Mutating a minibinder against a Bacteroidota DUF4397 domain-containing protein

The surface covered by the binder was made mostly of loops, with a few strand and helix residues, and it mixed prolines, alanines and phenylalanines with charged side chains. It belonged to a DUF4397 domain-containing protein from Bacteroidota, and the binder was a helical miniprotein of 91 residues. All structures and binding outcomes here were predicted from models of the complex, and none was measured.

Target sequence: MKKLVRKFSFLALALVGLVSCDEKDNETPKSPTVMVFTTAEDVDAKLAGFRSTLGDSLNTKPGKTSGRREVNWDAVPATFTNTNTFPFDFFNSPDPTLPAGRKRGILFNHPGATFRISDTNFNDVDPSYSTQFATFSPAKTFATISSTVTEVTFKVPGTNQDAFVKGFGAIFSDVDLPSSTTMEFFNGDKSLGIYPVKPRSGASSFSFLGVYFPDDKVTSVKIHAGNAKIAAGSTDTATYDVVVMDDFLYNEPIANTNQ

Starting binder: MSLALLKKRVRRVIDELKYAFMEDEKQIKALKKIVDKLSEKDLKKFIKEFLKIEELAFSMINLNEKKKKKIEKLFDKLIKKFEGLAEEDEE

Here is the predicted structure of the unmutated complex.
């Protein structure tokens, strides 16, 4: 049906897109309907390609119409670090008295969700985590505590106006199982597909997945980070995979006014 | 992580925050130049002090020009402190 056909087309286009999106001379072929950037080895190299696709300019203030945004958690204040109190709207508020650098147009859904920023690799939740997780950015990582699911939505930065991006990517720490970690992309209620995150390699603690839709709007992303919650005694097994996140990357959120 | 990679990631963090409270292009350029010259030991010290200023900036409410100038002065002090270390480290 429509979702099955789209998933089948995504898989075929993703394979062709990955081959065609090498740095050389693939401009003459028809552009893919989805571009998938993923690795479990050299994350920095894959990030460079994804950044270029999102936009070369890194935006740090409201009022932009192109470029990209990134979140690496490092500037999150101490009052919201190592507690389950990180605000869902910390990175987007219309309040003009808040710093412009917090206005990144990203919101973490939903009712009853609790979010944690850690500068100890979650050691204060379970001591075993400090040797399990690593930071990709210098200091801090992110997880939803209440669930393995993090839902992301977008606003025009510094406003309450609904927005879309064209691509979103995230860095994951300690993905061990091949099916535990995914991102599903949405245009409103329409699924644009479910994309798996590769398990980390022996050479790296990290995995990266970024997806870009040249011809679609992304209004939300549902992230499944592992299959077991961050909690005391919740450690990896043959069937349990506890995963945390670091950097998020996305296009400049643009007003969704055509709908 | 290699020193070159760490410097690349720190420069990206500086870019992320360059217009939040660091609206002076000269400050941004100075911070990046310092990062490029620092030893690993001094770079880790720089990261800790830089992030403390960023955390303070991001915690501010009722933002006004006085608070913005306070943050600007803190970055000026950081730059002065680490310019000297950067020159020593580059030798």

At the start, the binder's first helix lay against target Asp44, Arg51, Asn72, Arg104, Phe136 and Pro138. The following loop reached target Thr60, Lys61 and Pro99, while the third helix covered target Asp74, Ala75, Pro77, Gly101 and Arg102. Each variant was compared with the template, meaning the best design up to that point.

When L63N was put into the binder, predicted affinity fell. Leu63, in the loop after the third helix, had only grazed target Thr97, Leu98 and Pro99, and the variant could not be placed reliably on the target. A polar amide may have suited this largely nonpolar patch less well than leucine. Leu63 was kept.

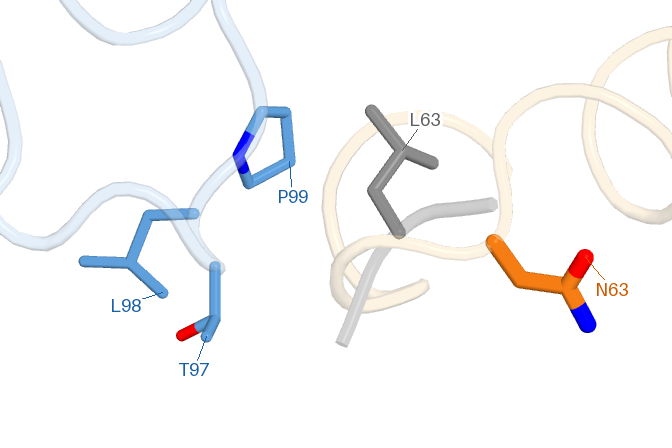
L63N beside target Thr97, Leu98 and Pro99, with the old side chain in gray, the new one in orange and target residues in blue. Dashes in these pictures mark polar contacts in a single prediction; the discussion ignores those that don't recur across predictions.

The F21L variant was predicted to bind less avidly than the template. Binder Phe21 had rested against target Pro99 from a loop, and with leucine the binding orientation became uncertain. Aromatic faces stack well on proline rings, which a smaller, branched side chain probably could not reproduce. Phe21 stayed.

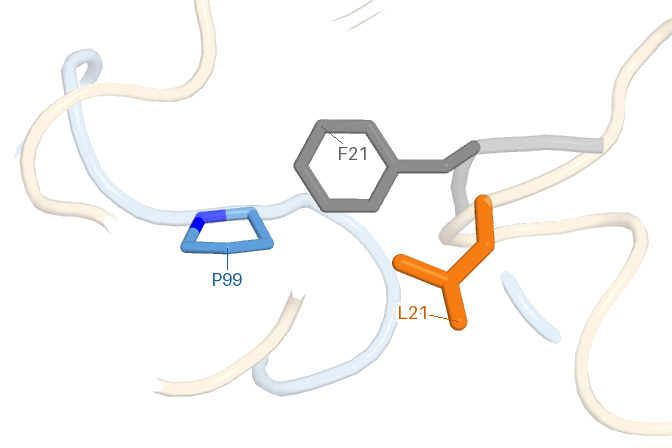
F21L near target Pro99, overlaid on the template's pose.

As for E23D+F58M+L63F, this variant was modelled as binding far more tightly. Asp23 preserved the salt bridge to target Lys61 with a shorter side chain. In the third helix, Phe58 had touched target Ala75, Gly101 and Arg102 and made a backbone hydrogen bond with Arg102. Met58 lost that bond and the Ala75 contact but reached Pro77 and Phe90, suggesting that a flexible, nonpolar chain fitted the site well. Phe63 lay against target Pro99 and formed a backbone-to-backbone hydrogen bond with Thr97. Elsewhere, binder Leu6 met target Pro138, and binder Glu55 hydrogen-bonded to the backbone of target Ala78. No single mutation could be given the credit, and all three entered the new template.

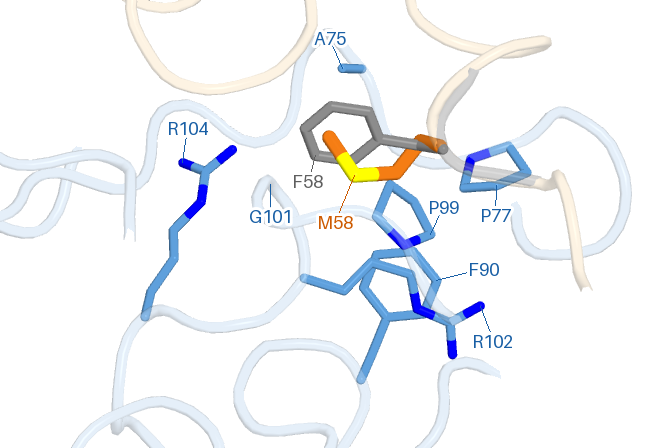
F58M among target Ala75, Pro77, Phe90, Gly101 and Arg102.

Introduced into the template, R12F+S59I+N62T produced a large predicted loss in binding. Binder Arg12 had lain against target Arg51, despite the like charges of Arg51 and nearby Arg68. Binder Ser59 had touched target Pro77, and the backbone of binder Asn62 had bonded to that of target Thr97. No dependable complex emerged. Removing a possible charge repulsion was not enough in this combination, but the damage could not be assigned to any one mutation. The set was dropped.

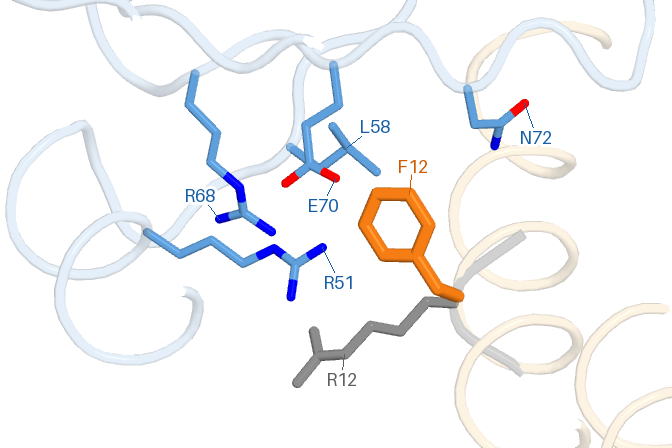
R12F near target Arg51, Arg68 and Glu70, overlaid on the template's pose.

I47T amounted to a major downgrade in computed binding. Ile47, in the binder's third helix, had made a nonpolar contact with target Pro138, and the variant had no well-defined position on the target. Threonine is also branched, but shorter and more polar, so it may have covered the proline poorly or weakened the binder's own helix packing. Ile47 was retained.

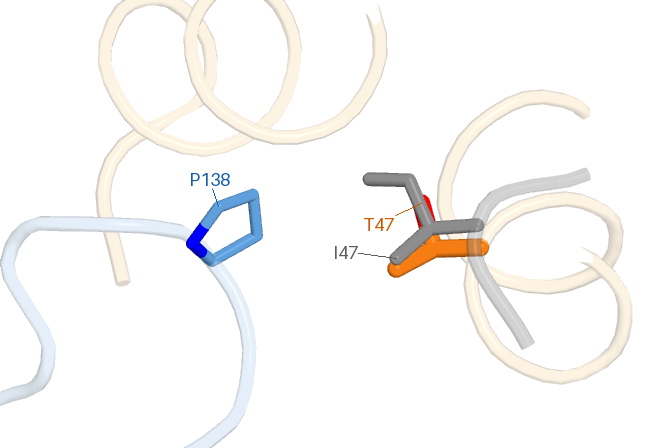
I47T beside target Pro138, overlaid on the template's pose.

The M58A variant's predicted engagement with the target faded sharply. Met58 had nestled among target Pro77, Phe90, Gly101 and Arg102, and with alanine the model no longer settled on an arrangement. A methyl group presumably left that space empty. The result supported a need for bulk here, although it did not show how much methionine had gained over the original phenylalanine. Met58 stayed.

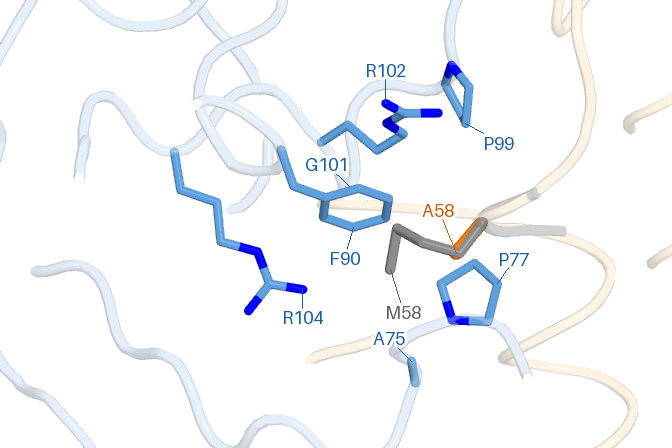
M58A near target Pro77, Phe90, Gly101 and Arg102, overlaid on the template's pose.

Putting R9F into the binder lowered predicted affinity steeply. From the first helix, Arg9 had formed a salt bridge with target Asp44, hydrogen-bonded to the backbone of target Phe136 and leaned on that residue. Phenylalanine can offer a nonpolar surface but neither the charge nor the side-chain hydrogen bond, which plausibly explains why no trustworthy complex was found. Arg9 was kept.

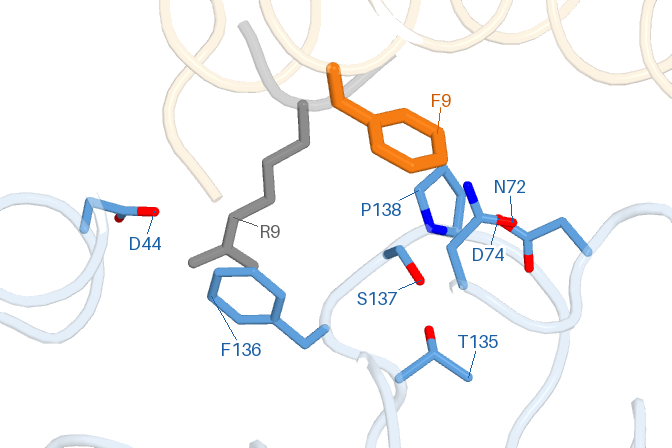
R9F with target Asp44, Phe136 and Pro138.

The Y19G+V35A+E54N variant was expected to bind far less avidly than the template. Binder Tyr19 had touched target Leu58 and Thr60, with a backbone hydrogen bond to the latter. Val35, in the second helix, had no lasting target contact, and Glu54, in the third, had touched target Ala75. The variant's placement was unresolved. Glycine could have loosened the loop, alanine could have thinned the binder's interior, and asparagine removed a charge while favoring helix less. These possibilities were not separated, and none of the mutations was kept.

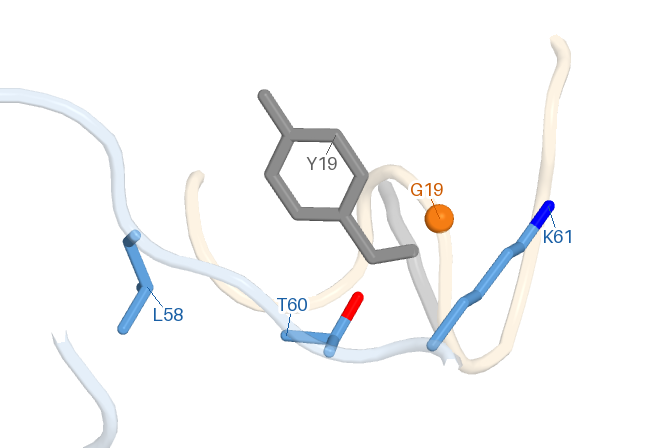
Y19G near target Leu58, Thr60 and Lys61, overlaid on the template's pose.

With E16D+E54K+M58Y, the binder was modelled as holding the target far more loosely. Binder Glu16 had hydrogen-bonded to target Asn72 and formed a salt bridge with target Arg104, partners that a shorter aspartate might struggle to reach. Lys54 reversed the charge beside target Ala75, and Tyr58 brought a rigid ring and a hydroxyl to methionine's site. With no reliable complex to inspect, any of these could have been responsible. The template stood.

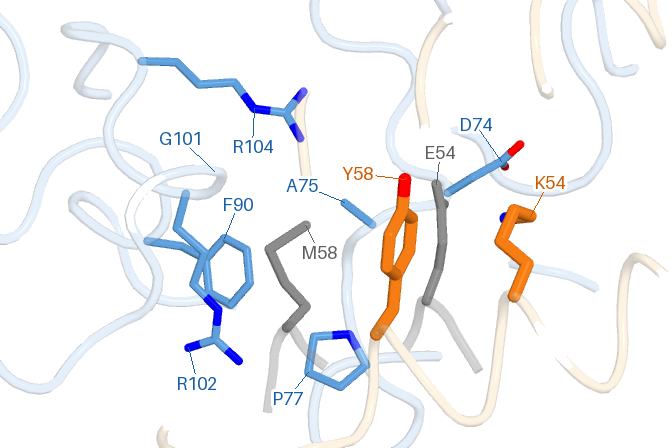
M58Y and E54K near target Ala75, Pro77, Phe90, Arg102 and Arg104.

On its own in the template, E54R produced a large loss in predicted binding and left the docking uncertain. The light contact between binder Glu54 and target Ala75 hardly explained so large an effect. Every variant that removed this negative charge had fared badly, though only this one isolated the position. The acid may have complemented basic residues on the target or stabilized the binder's own helix. Glu54 remained.

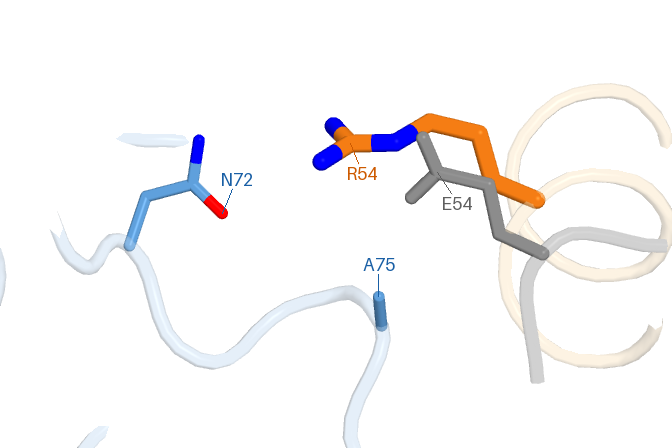
E54R beside target Asn72 and Ala75.

L5W counted as a severe downgrade in modelled binding. Leu5, near the start of the first helix, had only brushed target Asp44, and the variant found no convincing placement. A bulky indole may have crowded this edge of the interface, close to the salt bridge made by binder Arg9, but the contacts did not establish that. Leu5 was retained.

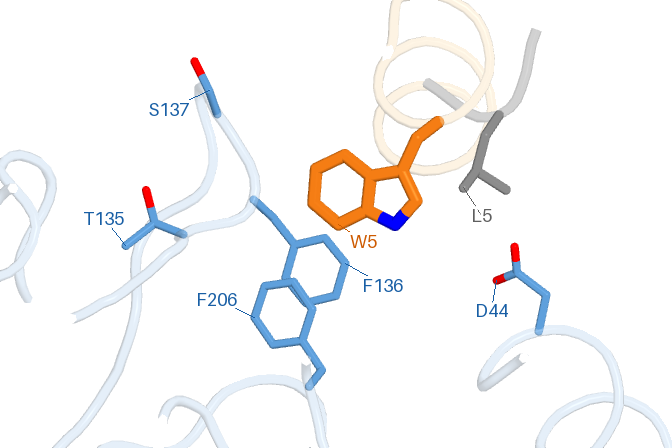
L5W near target Asp44, Phe136 and Phe206.

The N62G variant's computed engagement with the target dropped a long way, and its orientation could not be pinned down. Binder Asn62 had bonded to target Thr97 through the backbone, which glycine could in principle also do. Asparagine therefore probably helped shape the loop for that bond. Glycine may have been too flexible, and the threonine tried earlier, alongside other mutations, may have preferred another shape. Asn62 stayed.

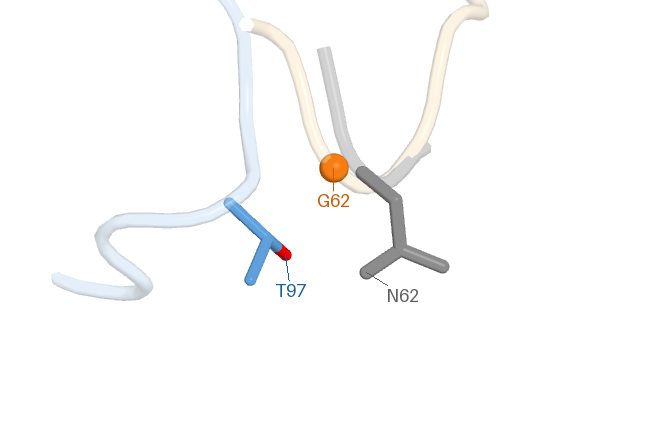
N62G beside target Thr97.

When F50Y was put into the binder, predicted affinity rose. Neither residue at this third-helix position kept up any contact with the target. Elsewhere, binder Leu17 gained a contact with target Ala75 as binder Glu54 lost its own, and the hydrogen bond from binder Glu55 to target Ala78 disappeared. The added hydroxyl may have acted indirectly by adjusting how the helices sat together. This variant became the template.

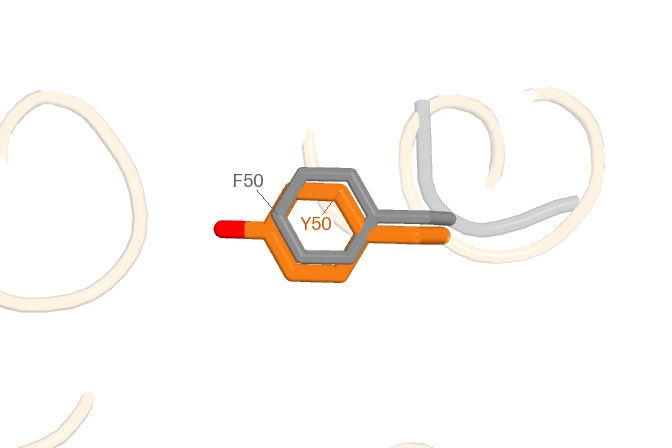
F50Y, with no target residue close enough to be drawn.

The F63L variant was predicted to bind more avidly than the template. Leucine, the original residue, kept both the backbone hydrogen bond to target Thr97 and the contact with target Pro99, so neither required an aromatic ring. Binder Glu16 gained a contact with target Val71, and binder Lys18 replaced Tyr19 against target Thr60. The smaller nonpolar side chain may have let the binder settle better in this background. The reversion was carried forward.

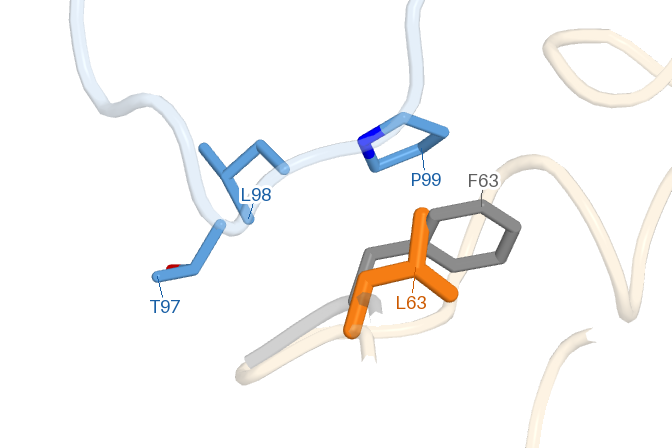
F63L with target Thr97, Leu98 and Pro99.

As for A20S, the variant was modelled as binding about as well as the template. Binder Ala20 had made a backbone-to-backbone hydrogen bond with target Gly101, whereas Ser20 only skimmed target Pro99, Ala100 and Gly101. The contact between binder Lys18 and target Thr60 also lapsed. This loop position apparently tolerated either small residue, and Ala20 was kept.

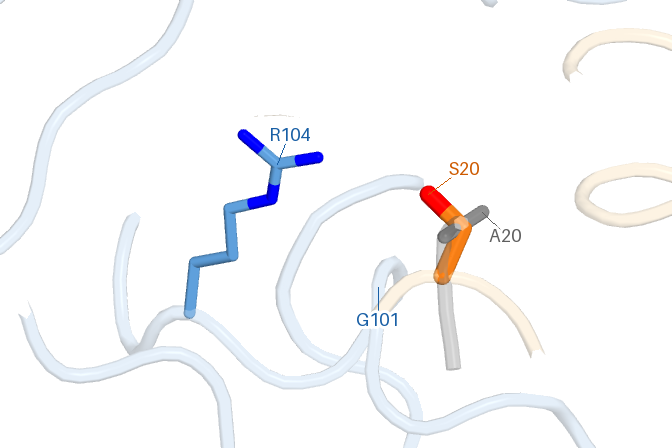
A20S near target Gly101 and Arg104.

The best design overall carried E23D+F50Y+F58M. It was predicted to bind far better than the starting binder, with a confidently modelled interface.

Final binder: MSLALLKKRVRRVIDELKYAFMDDEKQIKALKKIVDKLSEKDLKKFIKEYLKIEELAMSMINLNEKKKKKIEKLFDKLIKKFEGLAEEDEE

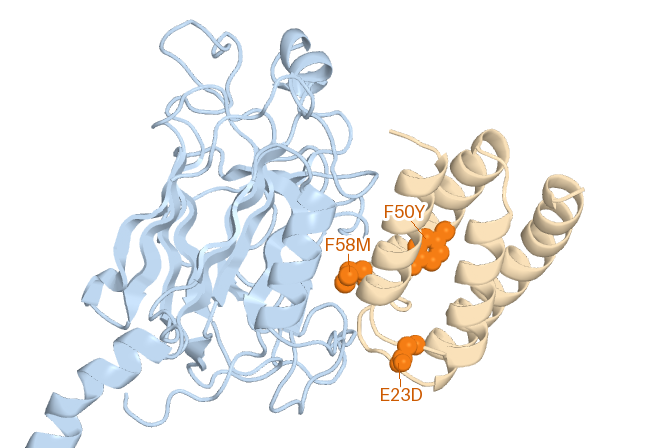
The whole final complex, with the target in pale blue, the binder in pale orange and side chains that differ from the start as orange spheres.

The predictions favored a binder that met this target's charges with suitable partners: Arg9 for target Asp44 and the Phe136 backbone and, on the evidence of contacts, Glu16 for target Asn72 and Arg104, an acid at 23 for target Lys61, and Glu55 for target Lys140. The proline-rich loops were best served by a long, flexible, nonpolar Met58 among target Pro77, Phe90, Gly101 and Arg102, an aromatic Phe21 by target Pro99 and Ala100, and Leu63 against Pro99. Binder Asn62 and Leu63 also supplied backbone hydrogen bonds to target Thr97. Ile47, Tyr50 and Glu54 were favored even without steady target contacts in the final model. The predictions argued against smaller side chains at binder positions 21 and 58, polar replacements at 47 and 63, aromatic bulk at 5 and 9, arginine at 54 and glycine at 62.